The target is a bacterial CGGC domain-containing protein.

Target sequence: MAKIGLMRCEKNEVRCPLTGCLNSLKNVEQGFDRYEDAELVGVFTCRCPGEDAVDLAKILKSKGAEVIHWCTCAFARREDGKWVLGGGFCDHLDAILERVSREVQIPCVKGTAHLPQGYRPEVFE

Starting nanobody (VHH), numbered sequentially along the chain: QLQLVESGGGLVQAGGSMRLSCAASRNIIDYVMGWHRQAPGKQRELVAKIGKGLSYYADSVKGRFTISRDNTKNTVYLQMNSLKVEDTAVYYCAAFYFKTMREYWGQGTQVTVSS

Modelled complex:
């Protein structure tokens, strides 16, 4: 049972209720498809430019998160009915994940639902 | 380092059966084991996975394929029944340990289904 923290982007907070991300986690699909089973620990919103991300990740870890997944829409976009890499909501994502994984000592994974075809979720550890 | 070696692939007629094996170089009890496949010109896709108690199958193989594991032999199997030409691919064994997020792959075995 993998215990998952979820980090979503503030730029999609108003319009996205995370249904795709939560369904993918529940069914261990898409960005979660390597787990046998997974349980949601909690969800936080990353506020640009991510100054609080380390503190939020520490809270998730203290609540039992073993891995933190970052929503696909932060680094990918929908184009012509398909999801493609690039043009996501976050300009700082890789720097944030590198800092969080290093400072919090928790794996950070790029991807949840709607993975671009051929994309294997990157892991920062 | 975990090493994985697939075997059992080859040529089979449509409607036939084949069993793939994946031998691991060490104990696999704590790993999620899986089979992936890659057809020519296509992306690699998950076919089936098995943890300690749960199995998953892609929709395209449900009811036809069965994944199993023998932890005493450090071996994972894929029983493939009612094979279709669309099942033609290189089949890869994979192992995943979520506490380190490490993933290990075999070199693959060719399965060819002729009509």
């Amino acid at each position: 049972m993998a215990k998952i923290g979820l980090m979503r982007c503030e730029k999609n907070e108003v319009r996205c209720p995370l249904t795709g991300c939560l369904n993918s986690l529940k069914n261990v699909e898409q960005g979660f498809d390597r787990y046998e089973d997974a349980e949601l620990v909690g969800v936080f919103t990353c506020r640009c430019p991510g100054e609080d991300a380390v503190d939020l990740a520490k809270i998730l870890k203290s609540k039992g998160a073993e891995v933190i997944h970052w929503c696909t829409c932060a680094f990918a976009r929908r184009e012509d009915g398909k999801w493609v890499l690039g043009g996501g909501f976050c300009d700082h994502l890789d720097a944030i994940l590198e800092r969080v994984s290093r400072e919090v000592q928790i794996p950070c994974v790029k991807g949840t639902a709607h993975l671009p075809q051929g994309y294997r979720p990157e892991v920062f550890e | 380092q975990l090493q994985l070696v697939e075997s059992g692939g080859g040529l089979v007629q449509a409607g036939g059966s084949m069993r793939l094996s994946c031998a691991a170089s060490r104990n696999i009890i704590d790993y999620v084991m899986g089979w992936h496949r890659q057809a020519p010109g296509k992306q690699r896709e998950l076919v089936a996975k098995i943890g300690k108690g749960l199995s998953y199958y892609a929709d395209s193989v449900k009811g036809r394929f069965t994944i199993s594991r023998d932890n005493t032999k450090n071996t994972v199997y894929l029983q493939m029944n009612s094979l279709k030409v669309e099942d033609t691919a290189v089949y890869y064994c994979a192992a995943f340990y979520f506490k380190t997020m490490r993933e290990y792959w075999g070199q693959g075995t060719q399965v060819t289904v002729s009509s």

All structures and binding effects described here are computed estimates, and none has been tested by experiment.

## Candidate 1: V32H and G53Y

Combining V32H in CDR1 with G53Y in CDR2 is predicted to be strongly deleterious. In the starting nanobody, Val32 rests against target Glu36, and the Gly53 backbone hydrogen-bonds to that same residue. The mutant cannot be placed reliably on the target. Two new rings may crowd this spot, although their effects cannot be separated.

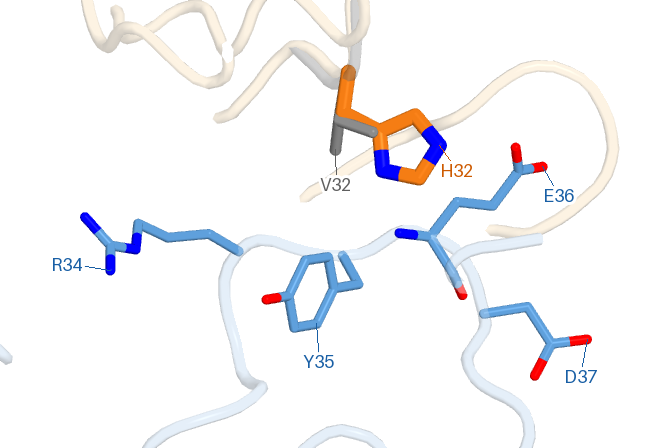
V32H overlaid on the earlier pose, with the old side chain gray, the new one orange, and target Arg34, Tyr35, Glu36 and Asp37 blue. In every panel, a dashed line is a polar contact in that particular model; the text follows the consensus of the predictions, so the two can differ.

## Candidate 2: F96D and M101F

The CDR3 mutations F96D and M101F are predicted to be highly deleterious. Binder Phe96 originally lies against target Arg34 and Tyr35, while Met101 meets the target's nonpolar Val67, Pro107 and Val123. No convincing complex forms in the model. Aspartate might seem a good partner for arginine, but it probably cannot replace the broad packing surface of a phenyl ring.

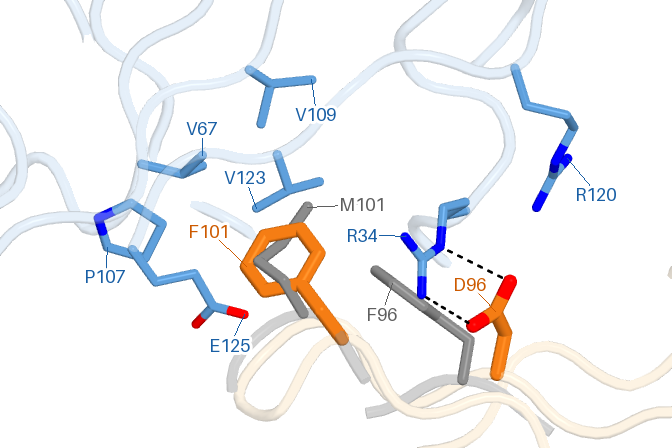
M101F and F96D near target Arg34, Val67, Pro107 and Val123.

## Candidate 3: G53E and M101W

Together, G53E and M101W are predicted to be beneficial. Binder Glu53 keeps the backbone hydrogen bond to target Glu36, so that bond does not require glycine. Binder Trp101 still touches target Val123, but exchanges Val67 and Pro107 for Arg34, Tyr35, His69 and Val109. The indole's wider reach may help, though the gain could equally come from the glutamate. Both mutations enter the working design.

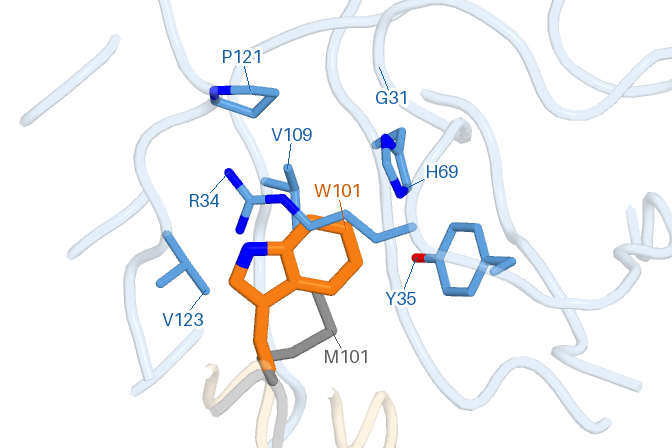
M101W among target Arg34, Tyr35, His69, Val109 and Val123.

## Candidate 4: V32R and W101L

A candidate carrying V32R and W101L is predicted to be severely deleterious. It has no dependable binding pose, so there is no sign that arginine turns binder Val32's contact with target Glu36 into a salt bridge. Arginine may be too long for the site, and branched leucine may fit poorly where binder Trp101 covers target Tyr35, Val109 and Val123.

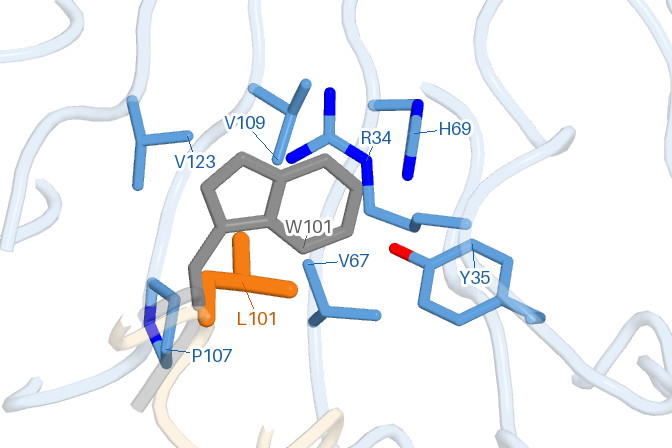
W101L beside target Arg34, Tyr35, His69, Val109 and Val123.

## Candidate 5: K52N and W101S

K52N in CDR2, paired with W101S, is predicted to be strongly deleterious. In the working design, Lys52 bonds through its backbone to target Glu36, and Trp101 covers a largely hydrophobic patch. The mutant's position on the target is uncertain. A small, polar serine would plausibly leave that patch uncovered, but asparagine may share the blame.

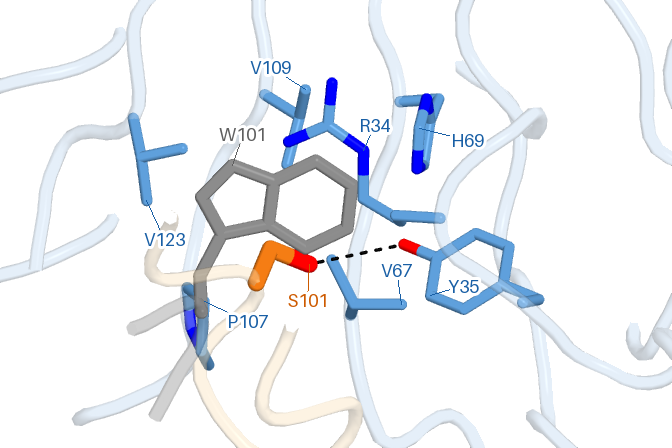
W101S facing target Tyr35, Val67, Pro107, Val109 and Val123.

## Candidate 6: E53R and F96H

Introducing E53R and F96H is predicted to be very deleterious. The first reverses the charge of a residue whose backbone binds target Glu36. The second puts a smaller, more polar ring where phenylalanine meets target Arg34 and Tyr35. Weaker packing is a reasonable guess, but without a trustworthy complex the new contacts are unknown.

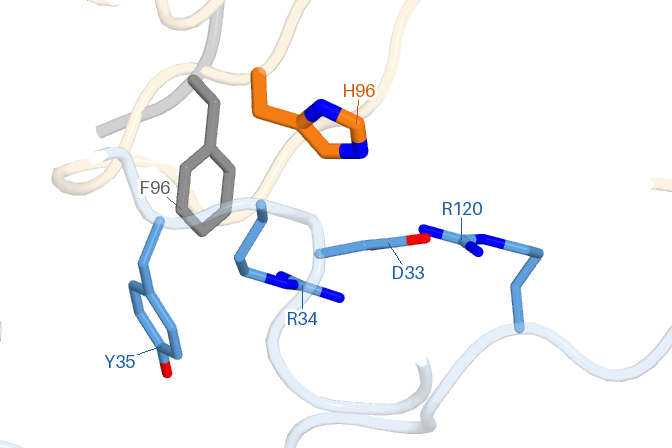
F96H with target Asp33, Arg34, Tyr35 and Arg120.

## Candidate 7: K52A and W101M

The pair K52A and W101M is predicted to be deleterious. Binder Ala52 retains the backbone bond to target Glu36. Binder Met101 keeps target Tyr35, Val109 and Val123 and gains Val67 and Pro107, but lacks tryptophan's contacts with Arg34 and His69. Binder Glu103 also stops packing against target Arg34. The cost could lie in thinner coverage of that arginine, or in removing a positive charge near the acidic Glu36.

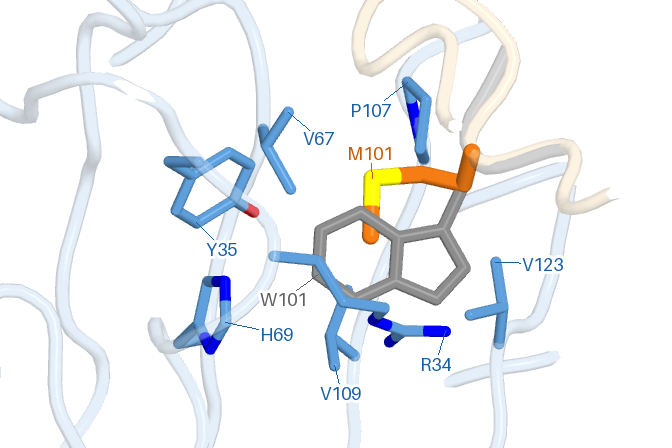
W101M amid target Arg34, Tyr35, Val67, His69, Pro107, Val109 and Val123.

## Candidate 8: L54I and F98I

L54I in CDR2 and F98I in CDR3 are predicted to be neutral in combination. Binder Ile54 preserves leucine's backbone bond and packing with target Glu36 and also touches Asp37. Binder Ile98 stays against target Ala2 and Tyr35 but no longer reaches Glu66. Both sites appear to accept another hydrophobic shape, unless a gain and a loss cancel. The working design is unchanged.

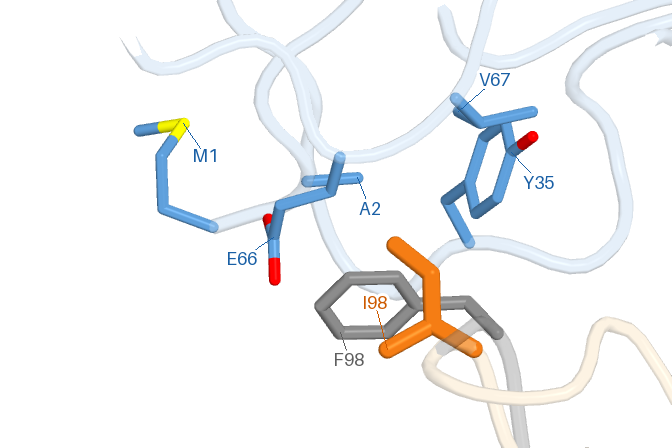
F98I next to target Ala2, Tyr35, Glu66 and Val67.

## Candidate 9: K52R and R102N

With K52R and R102N, the effect is predicted to be deleterious. Binder Arg52 keeps both the positive charge and the backbone bond to target Glu36. In CDR3, Arg102 only grazes target Glu125, and asparagine makes no lasting contact there. These small differences do not clearly explain the result, though a lost attraction to the glutamate could contribute.

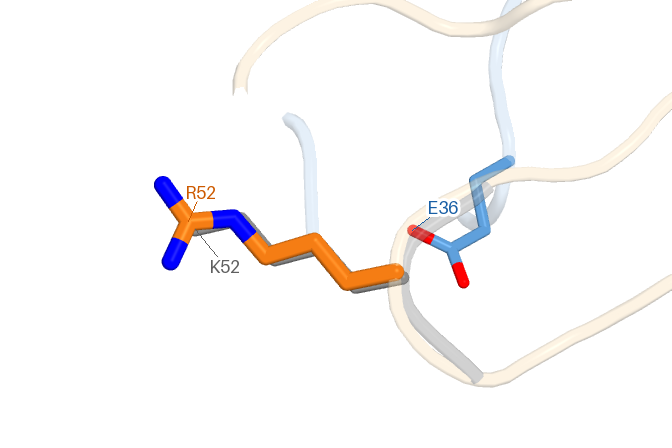
K52R alongside target Glu36.

## Candidate 10: G51H and F96N

Making G51H and F96N together is predicted to be highly deleterious. Binder Gly51 in CDR2 just brushes target Glu36, and there may be little room for a ring in its place. Asparagine removes the aromatic face that binder Phe96 presents to target Arg34 and Tyr35. Either change could explain why the model finds no reliable binding arrangement.

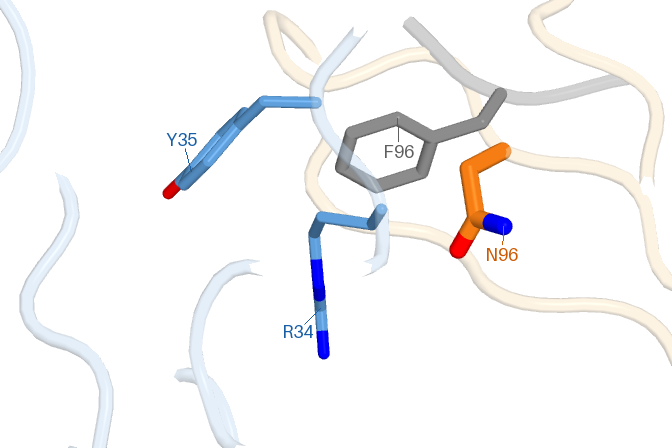
F96N opposite target Arg34 and Tyr35.

## Candidate 11: F98V and W101M

The combination of F98V and W101M is predicted to be neutral. Binder Val98 holds on to target Tyr35 while losing Ala2 and Glu66. Binder Met101 keeps target Tyr35 and Val123, and trades tryptophan's other partners for Val67 and Pro107. Elsewhere, binder Gln43 gains contact with target Gly118, and binder Lys49 bonds to the backbone of target Val28, perhaps offsetting the losses. Neither aromatic ring seems essential, but the working design retains both.

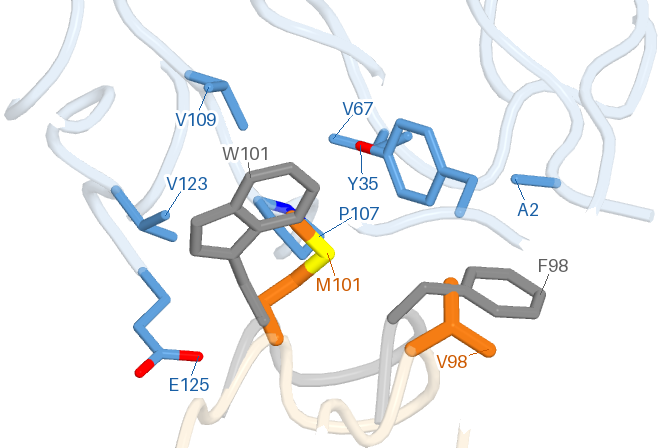
W101M and F98V with target Ala2, Tyr35, Val67, Pro107 and Val123.

## Candidate 12: F96Y and W101Y

The two tyrosine mutations F96Y and W101Y are predicted to be severely deleterious. Both original rings touch target Arg34 and Tyr35, and their replacements yield no credible pose. Aromatic character alone is evidently not enough. A hydroxyl is costly to bury without a hydrogen-bond partner, which could be the problem at either site.

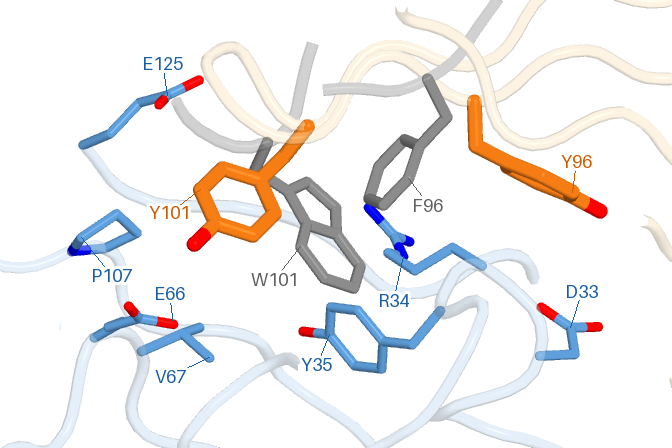
W101Y and F96Y near target Asp33, Arg34, Tyr35, Val67 and Pro107.

## Candidate 13: M33V and Y56H

M33V in CDR1 with Y56H in CDR2 is predicted to be strongly beneficial. Neither original residue has a persistent target contact, nor does the new Val33, but binder His56 now lies against target Val28. Other binder residues gain contacts too: Val32 with target Tyr35, framework Gln43 with target Gly118, and Lys49 through a hydrogen bond to the backbone of target Val28.

These scattered gains suggest that the nanobody seats better overall, whether through the smaller ring at position 56, altered internal packing at position 33, or both. The two mutations join the working design.

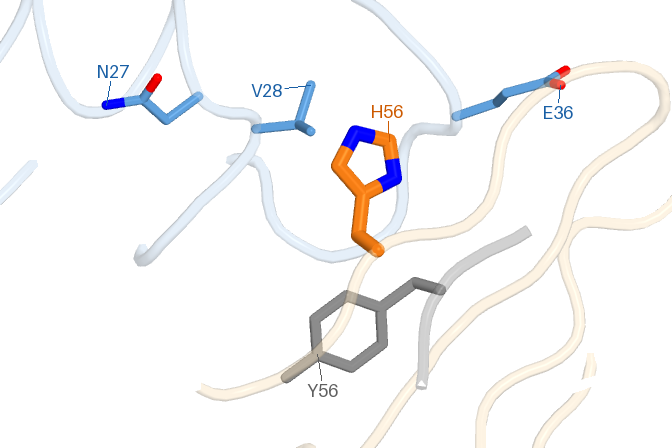
Y56H with target Asn27, Val28 and Glu36.

## Candidate 14: G51H and F98V

Adding G51H and F98V is predicted to be very deleterious. Binder Phe98 now contacts target Ala2, Tyr35, Glu66 and Val67, and Gly51 sits at the edge of target Glu36. The mutant has no well-defined pose. Because F98V is tolerated in candidate 11 and G51H also appears in candidate 10, suspicion falls on the histidine, although the backgrounds differ.

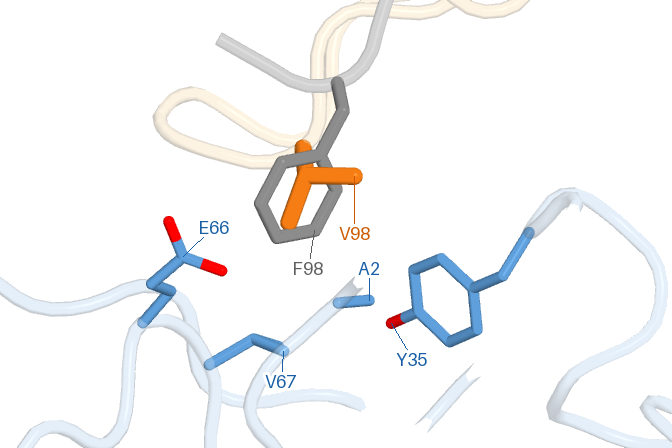
F98V beside target Ala2, Tyr35, Glu66 and Val67.

## Candidate 15: K49F and F96W

K49F and F96W are jointly predicted to be strongly deleterious. Binder Lys49 in CDR2 hydrogen-bonds to the target backbone at Val28, Asp33 and Tyr35. An amino group suits the exposed carbonyls of a loop, whereas a phenyl ring cannot donate such bonds. Tryptophan may also overfill binder Phe96's place against target Arg34 and Tyr35. The modeled partners settle into no convincing complex.

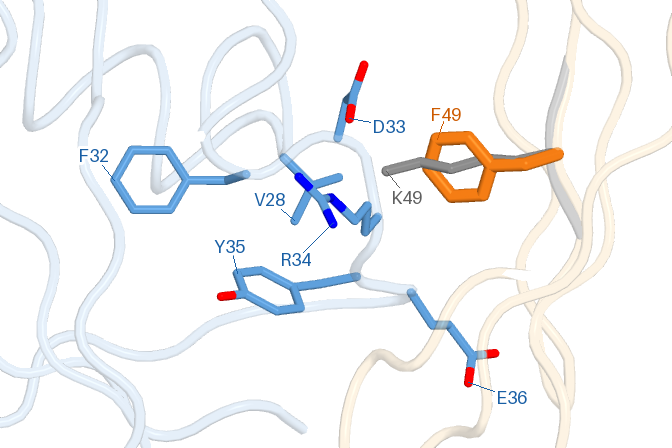
K49F superimposed on the earlier pose, near target Val28, Asp33 and Tyr35.

## Candidate 16: V32H and L54N

The pairing of V32H with L54N is predicted to be highly deleterious. Binder Val32 fits against target Tyr35 and Glu36, while Leu54 lies along target Glu36 and Asp37 and forms a backbone bond to the former. The mutant cannot be positioned with confidence. Even charged target residues offer carbon surfaces for packing, and these polar replacements may match them poorly.

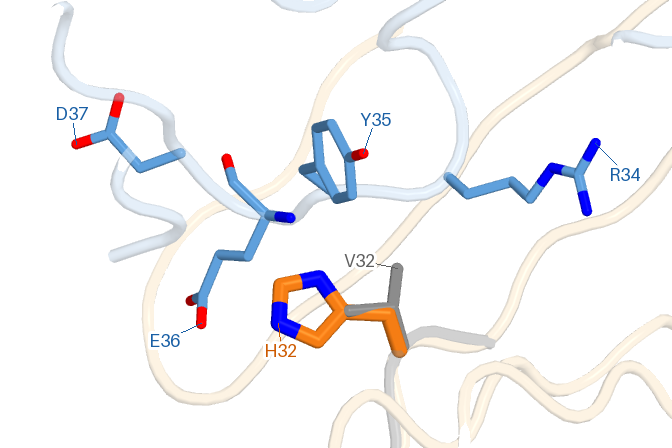
V32H laid onto the earlier pose, with target Arg34, Tyr35, Glu36 and Asp37.

## Candidate 17: L54K and W101M

L54K together with W101M is predicted to be beneficial. Binder Lys54 keeps leucine's backbone bond and packing and adds a salt bridge to target Asp37. Its long carbon chain can stand in for leucine while delivering a complementary charge. Binder Met101 keeps target Val123 and gains Pro107, giving up Tyr35, Val67 and Val109, and binder Gln43 loses its packing against target Gly118.

Since the earlier candidates containing W101M bring no improvement, the salt bridge is a plausible source of the gain, though it is not tested alone. Both mutations are carried forward.

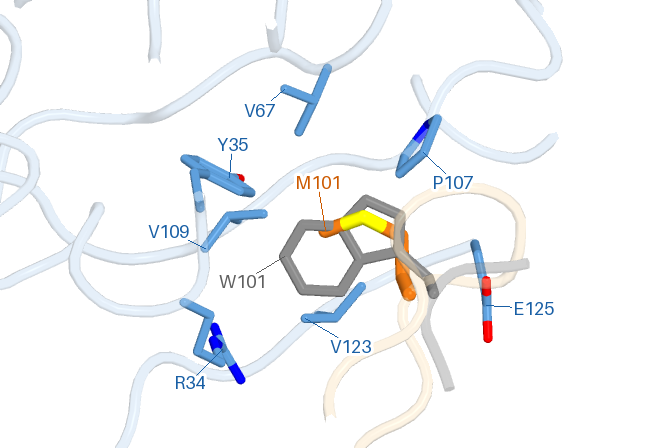
W101M among target Tyr35, Val67, Pro107, Val109 and Val123.

## Candidate 18: F96L and T100L

In CDR3, F96L plus T100L is predicted to be severely deleterious. Binder Leu96 still meets target Arg34 but loses Tyr35, while position 100 only skims target Glu125 before and after. Binder Met101 picks up target Arg34, Val67 and Glu125, and binder Lys49 stops packing against target Asp33. The added contacts do not rescue the candidate, which suggests that the phenyl ring's fit against Tyr35 matters more.

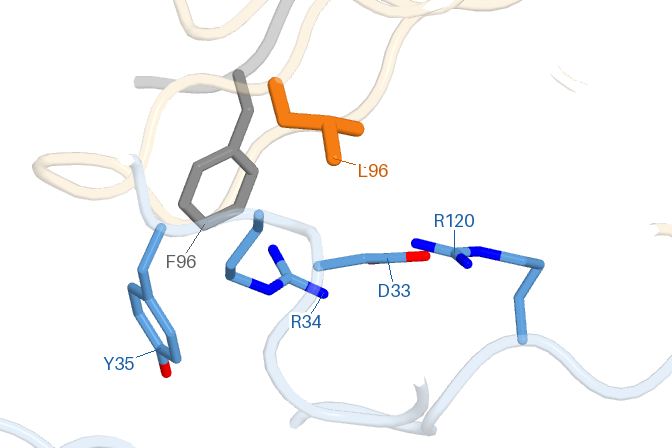
F96L facing target Asp33, Arg34, Tyr35 and Arg120.

## Candidate 19: G51R and F98M

The mutations G51R and F98M are predicted to be deleterious. Binder Arg51 turns glycine's marginal contact into packing and a salt bridge with target Glu36. However, binder Lys52 and Glu53 lose their backbone bonds to that residue, and Lys49 loses its packing against target Asp33. Binder Met98 keeps target Ala2 and Tyr35 but drops Glu66 and Val67. The new salt bridge seems to come at the expense of existing bonds, and the working design stays as it is.

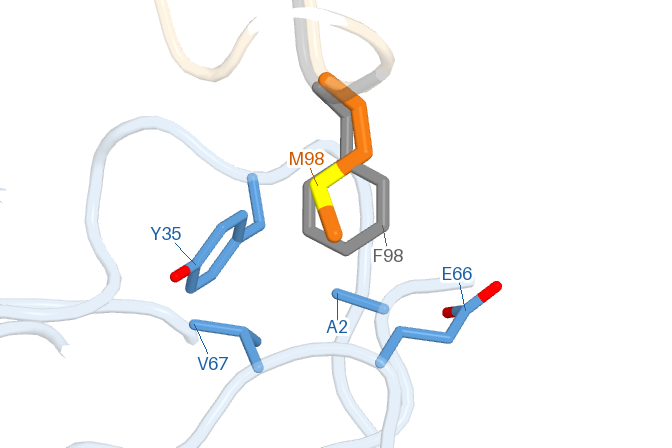
F98M next to target Ala2, Tyr35, Glu66 and Val67.

## The resulting design

Candidate 17 is the best overall, and is predicted to bind far better than the starting nanobody. It carries M33V, G53E, L54K and Y56H, with position 101 back at methionine.

Final sequence: QLQLVESGGGLVQAGGSMRLSCAASRNIIDYVVGWHRQAPGKQRELVAKIGKEKSHYADSVKGRFTISRDNTKNTVYLQMNSLKVEDTAVYYCAAFYFKTMREYWGQGTQVTVSS

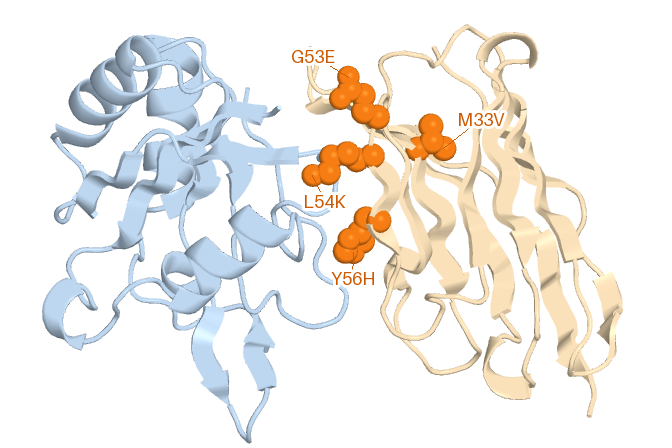
The whole final complex, with the target pale blue, the binder pale orange, and side chains that differ from the start as orange spheres.

## What this target wants from a binder

The predictions favor a binder that grips the target from Asp33 to Asp37. In CDR2, this means Lys49 bonding to the target backbone, the backbone of positions 52 to 54 bonding to target Glu36, and a lysine at 54 reaching target Asp37. Compact Val32 and aromatic Phe96 on the binder pack around target Tyr35. Binder Val33 and His56 are favored as a pair, although neither is a steady contact in the final complex.

Hydrophobic side chains are favored at binder positions 98 and 101, with some latitude: phenylalanine, isoleucine or valine at 98, and methionine or tryptophan at 101 beside target Val123. Around this core, binder Arg102 and Glu103 form salt bridges with target Glu125 and Arg120, respectively. From the framework, Gln43 meets target Gln117 and Gly118, and Trp105 leans on target Arg120.

The predictions disfavor replacing binder Phe96, even conservatively, and putting bulky residues at positions 32 or 51. Candidates that replace binder Lys49, Lys52 or Arg102 also fare worse. Because every mutation is made with a partner, these preferences are inferences. Overall, the models favor adding a complementary charge where it leaves the existing backbone bonds and packing in place.